Q: How does a nanobody grip a helical surface that mixes greasy side chains with charged ones? The target is an HPt domain-containing protein from a Flavobacteriales bacterium.

Target sequence: MNAFKYQRELDVPFLQQKFGNDIFSAREIIGSFVEMVDNELGILEAALLQRDYKVFARVAHRMKHGLSILGLQQEIKLVDELRAHLASYGSNDRLQLLCRRFVDDLEEKRALFKVEMIRLDNWIEQAANES

Starting nanobody: QVQLVESGGGLVQAGGSLRLSCAASGRTDGIDIMAWFRQAPGKEREFVAAVARSGFTHYADSVKGRFTISRDNAKNTVFLQMNSLKPEDTAVYYCAAFELPGVYQIPIGKRYWGQGTQVTVSS

A model of the two together, with the target as the first chain:
């Protein structure tokens, strides 16, 4: 049975160092991330539609822990950037673009991690059948 | 409670093409991702391609550029167009469908597998 190989679109070195052989923990954490995004995307989209950037920034900030646990540094940088922009300049077209990019990145990562969940589940099922 | 039926497998010469279909029936409204996996004799079942209800697609590196996955959400059918086939593509191809869990749980949603369809690529 070959070791599980993460998709190259993810931060493979980070995931391998964090989880190593603990594929069950990786699966659990990835599932938790997908659920977090499922819960928060609607709130982010509603805030963006209403131009409520204070709510948007607050929600994005609370997601940082979930982003960090999967090595999503680009998304963390976007959160820091949009929050700093709001604090320094208030709301404007640039802030709207940063927020839209964050939402788009979250949607993409959720889809990638959903595929990773099914790949992990297949690997786990195959490993169980080897015994 | 989801049943998956694959079709379209067969024997083809290297460089040829095949189109696989998988029709889902039963309680399909919870299915988010449909995918193809394949298993050659003596090898692990491996991921080939996936498509989400949203239209998002993802491919294994070994098939990217040669295979195209698509989905008809109204008919709950997923297709795999396989071009430029190679002998190493020889395998049983399995259709799979995945529900994802609700907001309260981390664990895997329900997984459904078809019976498989044989694809044989001769040199």
């Amino acid at each position: 049975m070959n070791a599980f190989k993460y998709q190259r679109e993810l931060d493979v070195p980070f995931l391998q160092q964090k989880f190593g052989n603990d594929i069950f923990s990786a699966r659990e954490i990835i599932g938790s991330f997908v659920e977090m995004v499922d819960n928060e995307l609607g709130i982010l989209e509603a805030a963006l539609l209403q131009r409520d950037y204070k709510v948007f920034a607050r929600v994005a900030h609370r997601m940082k822990h979930g982003l960090s646990i999967l090595g999503l540094q680009q998304e963390i940088k976007l959160v820091d950037e949009l929050r700093a922009h709001l604090a320094s300049y208030g709301s404007n077209d640039r802030l709207q673009l940063l927020c839209r990019r964050f939402v788009d990145d979250l949607e993409e990562k959720r889809a990638l991690f959903k595929v990773e969940m099914i790949r992990l589940d297949n690997w786990i099922e195959q490993a169980a059948n080897e015994s | 409670q989801v049943q998956l039926v694959e079709s379209g497998g067969g024997l083809v010469q290297a460089g040829g093409s095949l189109r696989l279909s998988c029709a889902a029936s039963g309680r399909t409204d919870g299915i988010d991702i449909m995918a193809w996996f394949r298993q050659a004799p003596g090898k692990e079942r491996e991921f080939v391609a996936a498509v989400a209800r949203s239209g998002f697609t993802h491919y294994a590196d070994s098939v990217k550029g040669r295979f195209t996955i698509s989905r008809d959400n109204a008919k709950n059918t997923v297709f795999l167009q396989m071009n430029s086939l190679k002998p190493e593509d020889t395998a049983v191809y399995y259709c799979a469908a995945f529900e994802l869990p609700g907001v309260y749980q981390i664990p895997i949603g329900k997984r459904y597998w078809g019976q498989g369809t044989q694809v044989t690529v001769s040199s």

A: It needs to cover nonpolar patches while leaving charges access to partners or water. All structures and binding effects here are computed, and none is experimentally tested. Numbering runs sequentially along each chain, without an antibody scheme. Mutations are always the binder's, and each candidate is built on the incumbent, the best design so far.

Q: How does His58Trp with Gln105Asn and Pro107Thr compare with the starting design?

A: It falls far short in predicted affinity. In CDR2, His58 hydrogen-bonds to target Gln7. Tryptophan adds packing against target Leu112 but loses that bond, and the binder's Glu44 loses its bond to the backbone of target Asn2. These losses may matter, since the two CDR3 positions scarcely reach the target.

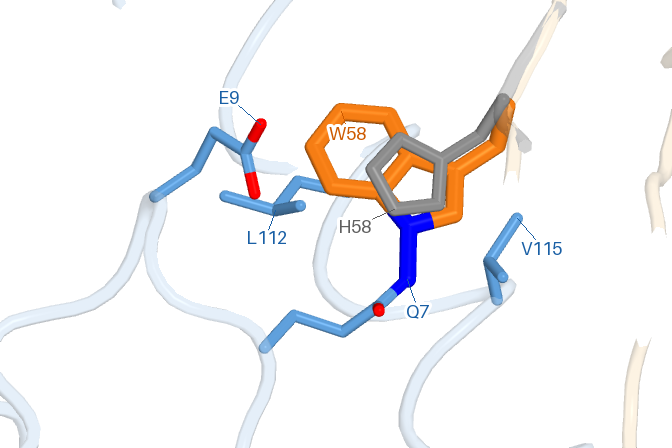
His58Trp beside target Gln7, Glu9, Leu112 and Val115, with the old side chain gray, the new orange and target residues blue. Here and below, any dashes link polar atoms that lie close in one sampled model; the text goes by what most predictions agree on, which may be fewer bonds.

Q: Does Ile33Leu with Phe56Leu retain, exceed or fall short of the incumbent's binding?

A: It is predicted to fall well short. Leu33 in CDR1 keeps target Lys114 and adds Ile118. In CDR2, however, Phe56 lies against target Ala111 and Leu112, whereas leucine only grazes Ala111. Losing the ring's broad nonpolar face is the likelier cause.

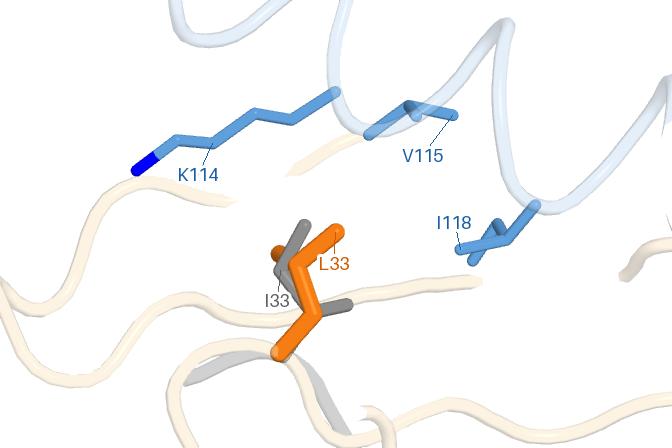
Ile33Leu with target Lys114, Val115 and Ile118.

Q: Is Phe56Ile with Phe98Ile predicted to strengthen or weaken binding?

A: To weaken it greatly. Both rings cover hydrophobic target residues, with Phe98 in CDR3 resting on Ile118. Shorter, branched isoleucines may fill these spaces poorly, but the candidate has no reliable modeled pose to show that.

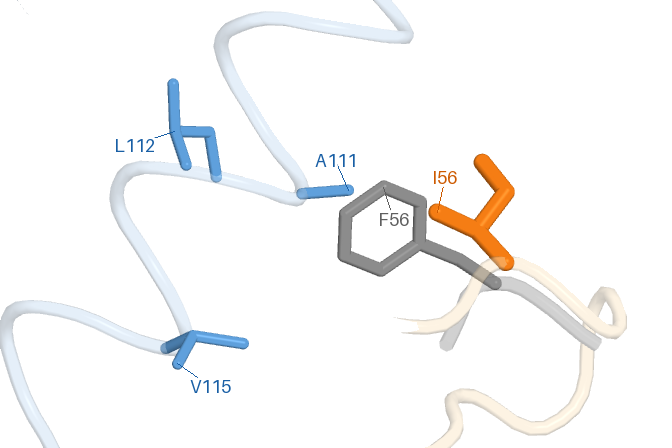
Phe56Ile with target Ala111, Leu112 and Val115.

Q: How does Phe56Ile fare alongside Ile106Glu?

A: Far below the incumbent in predicted binding, again without a trustworthy pose. Ile106 in CDR3 rests against target Glu28, so glutamate could bring repulsion on top of the missing ring.

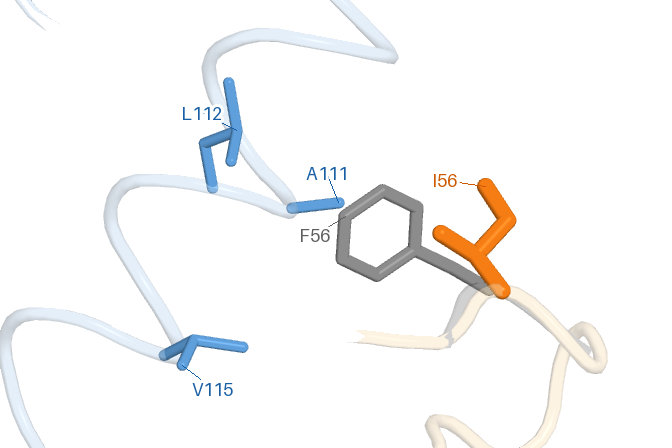
Phe56Ile, overlaid on the earlier design's pose, with target Ala111, Leu112 and Val115.

Q: Does Phe98Leu with Tyr104Lys retain the incumbent's binding?

A: It is predicted to retain it. Leu98 trades target Ile118 for Met117, while the binder's Phe37 picks up Ile118, perhaps compensating. Tyr104 in CDR3 only brushes target Glu35, and lysine finds no lasting partner.

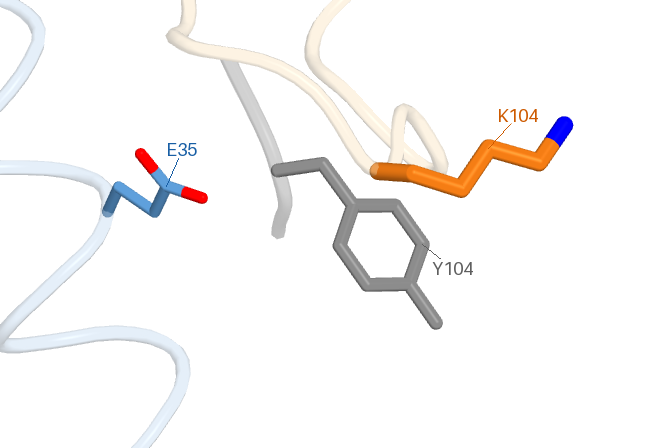
Tyr104Lys with target Glu35.

Q: Do Ile33Val, Phe56Ile and Tyr104Leu strengthen or weaken binding?

A: They are predicted to weaken it sharply. Ile56 keeps target Ala111 but loses Leu112, Val33 loosens its hold on target Lys114, and Leu104 merely skims target Glu28. Phe56 replacement is the recurring suspect, although it never occurs alone.

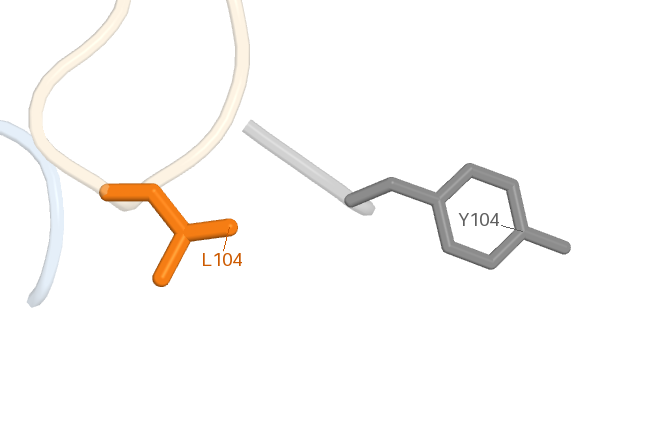
Tyr104Leu, with the old binder overlaid on the new pose and no target residue close enough to draw.

Q: How does Gly102Lys with Ile108Asp compare?

A: It closely matches the incumbent's predicted affinity. Both positions are in CDR3. Lys102 gains only a glancing contact with target Glu35, and Asp108 gives up isoleucine's packing against target Arg27 and Asp121. That packing seems dispensable.

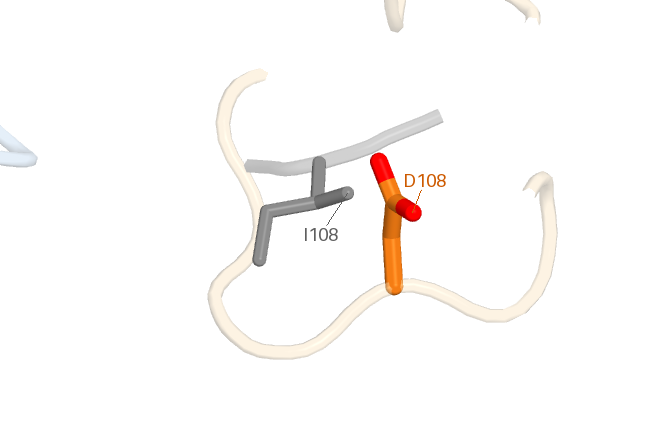
Ile108Asp, with the old binder overlaid on the new pose and no target residue within drawing range.

Q: Does Asp32Glu with Ile106Arg exceed, retain or fall short of the incumbent's binding?

A: It exceeds it in the predictions and becomes the incumbent, carrying both mutations forward. Glu32 in CDR1 preserves the salt bridge to target Lys114, while Arg106 leaves target Glu28 without finding a steady partner. Elsewhere, the binder's Ile33 gains target Ile118, and its Ala50 and Phe56 gain target Val115. The longer acid may let the binder settle more snugly, but neither mutation can be credited separately.

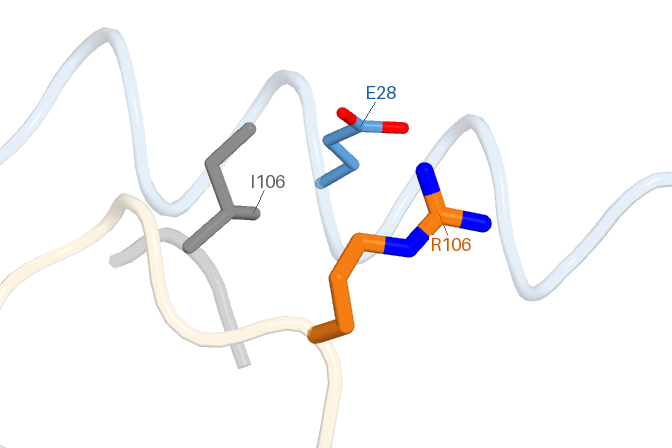
Ile106Arg near target Glu28, with the old binder overlaid on the new pose.

Q: What do Ala52Leu, Val103Gly and Gly109Thr do to binding?

A: They are predicted to strengthen it, and all three join the incumbent. Ala52 in CDR2 has no steady contact, whereas leucine reaches target Ala111 and Lys114, whose long carbon chain suits nonpolar packing. In CDR3, Thr109 supplies a hydrogen bond to target Asp121, and position 103 still only brushes target Glu35. The new packing and bond plausibly outweigh Phe56 losing target Val115.

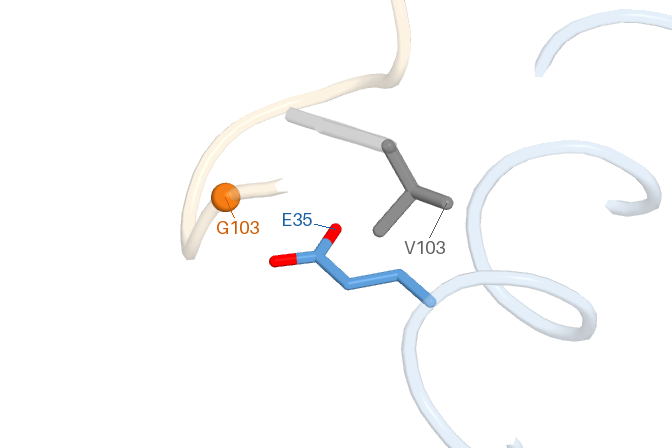
Val103Gly near target Glu35, with the old binder overlaid on the new pose.

Q: How does Phe98Tyr with Gln105Ser compare with this incumbent?

A: Predicted affinity is about level. Tyrosine keeps a ring against target Ile118, and Ser105 stays peripheral, grazing target Arg27 and Glu28 instead of Glu35. The binder's Ile108 gains a backbone hydrogen bond to target Asp121, without evident net benefit.

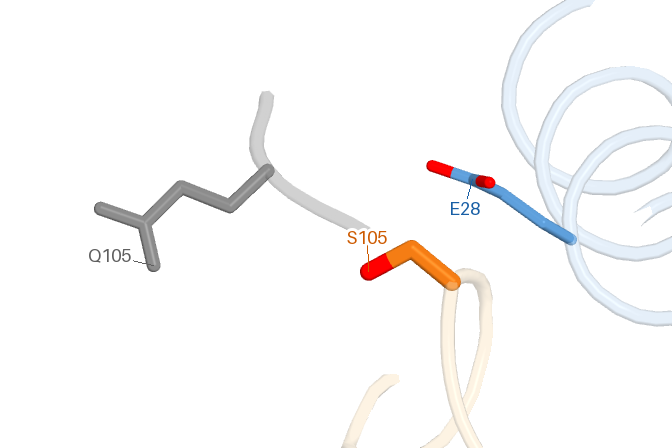
Gln105Ser near target Glu28, with the old binder overlaid on the new pose.

Q: Does that pair plus Pro107Glu retain the incumbent's binding?

A: It retains it, as modeled. Tyr98 still covers target Ile118, and Ser105 makes only light contacts. Glutamate could in principle pair with target Arg27, but like proline it just grazes it, forming no salt bridge.

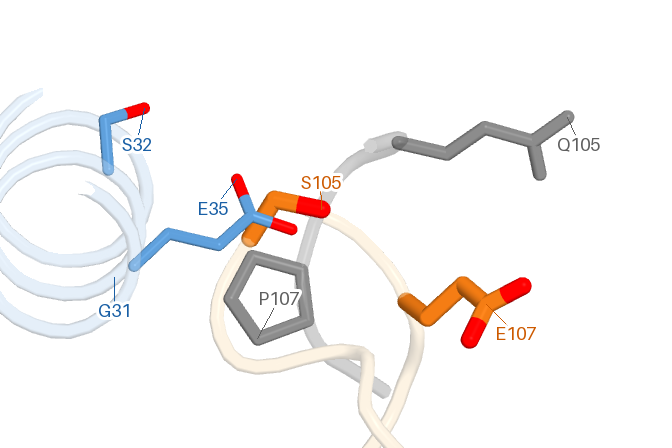
Gln105Ser and Pro107Glu with target Gly31, Ser32 and Glu35, the old binder overlaid on the new pose.

Q: Do Ala50Asp, Leu52Ile and Arg111Lys strengthen or weaken binding?

A: They are predicted to weaken it severely, leaving no dependable pose. Ala50 in CDR2 sits against target Val115, where burying a charge would probably be costly. Isoleucine may also disturb the fit of Leu52. The binder's Arg111, in CDR3, only skirts target Asp121 and Glu125, making that swap a less likely cause.

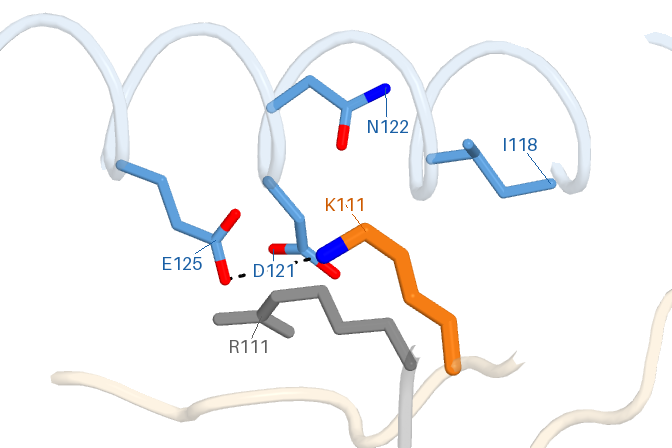
Arg111Lys with target Ile118, Asp121, Asn122 and Glu125.

Q: How do Phe98Tyr, Gln105Ser and Ile108Gly compare?

A: They stay close to the incumbent in predicted affinity. Tyr98 holds target Ile118, and Ser105 remains marginal. Ile108 has no steady contact in this incumbent, and glycine only brushes target Asp121, so little seems to be lost.

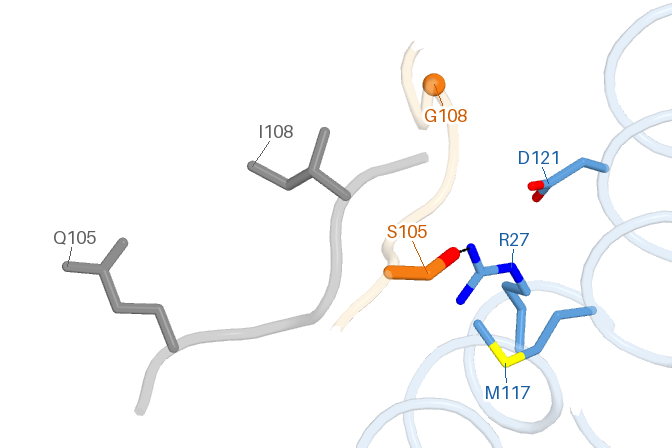
Gln105Ser and Ile108Gly with target Arg27, Met117 and Asp121, the old binder overlaid on the new pose.

Q: Does Leu100Tyr with Tyr104Asn and Pro107Thr exceed, retain or fall short?

A: It retains about the same predicted binding. In CDR3, Tyr100 keeps leucine's contact with target Lys114, adds Val34 and hydrogen-bonds to Asp38. Position 104 loses the backbone hydrogen bond to target Glu35 that it makes in this incumbent, while Thr107 stays peripheral. Gain and loss may cancel.

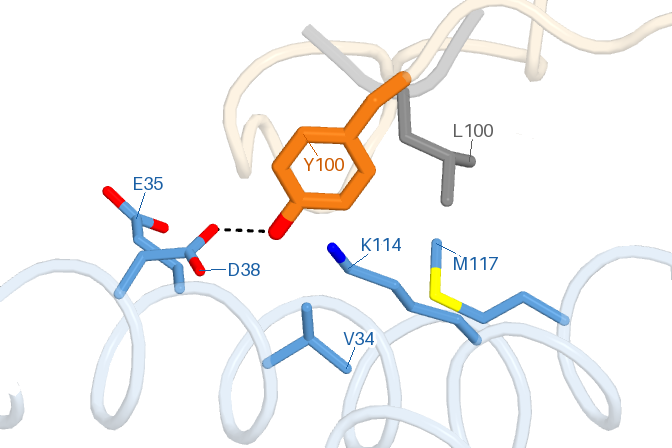
Leu100Tyr with target Val34, Glu35, Asp38, Lys114 and Met117.

Q: Do Glu32Tyr, Phe56Ser and Phe98Leu strengthen or weaken binding?

A: They are predicted to weaken it greatly, and no credible pose emerges. Tyrosine cannot replace the salt bridge to target Lys114, and serine is too small and polar to cover target Ala111 and Leu112. These are likelier causes than Leu98, which an earlier candidate tolerates.

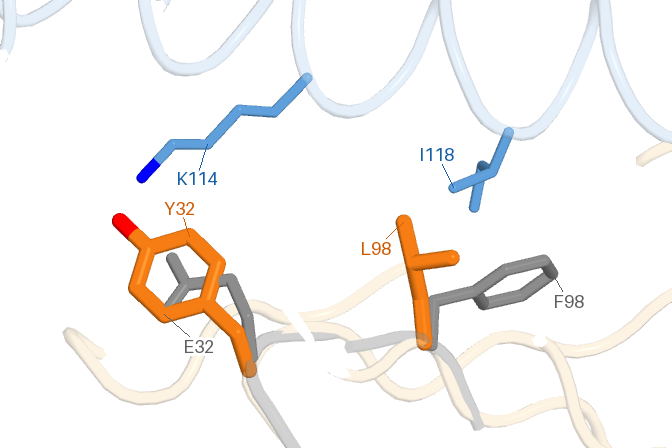
Glu32Tyr and Phe98Leu, overlaid on the earlier design's pose, with target Lys114 and Ile118.

Q: Which design is best overall?

A: The incumbent carrying Asp32Glu, Ala52Leu, Val103Gly, Ile106Arg and Gly109Thr. Its predicted binding is far better than the start's, and its interface is modeled with confidence.

Final sequence: QVQLVESGGGLVQAGGSLRLSCAASGRTDGIEIMAWFRQAPGKEREFVAAVLRSGFTHYADSVKGRFTISRDNAKNTVFLQMNSLKPEDTAVYYCAAFELPGGYQRPITKRYWGQGTQVTVSS

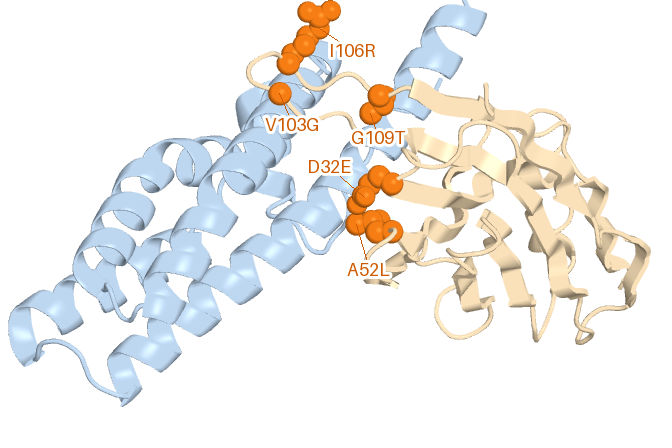
The final complex, with the target pale blue, the binder pale orange and side chains differing from the start as orange spheres.

Q: What does this target want from a binder?

A: The predictions favor nonpolar cover along the target helix bearing Ala111, Leu112, Val115 and Ile118. The binder provides it through aromatic Phe56, small Ala50, aliphatic Ile33 and Leu52, and framework Phe37 and Phe47. Position 98 tolerates phenylalanine, tyrosine or leucine.

Around that patch, they favor matched polar partners: binder Glu32 for target Lys114, His58 for Gln7 and Thr109 for Asp121. Framework salt bridges, never mutated here, join binder Arg45, Asp61 and Lys64 to target Glu125, Arg8 and Glu9, respectively.

The predictions argue against shrinking Phe56, charging position 50 or sacrificing the polar contacts at 32 and 58, though each warning rests on combined mutations. Binder positions 104, 105, 107 and 108 accept varied side chains, but those candidates bring no predicted gain.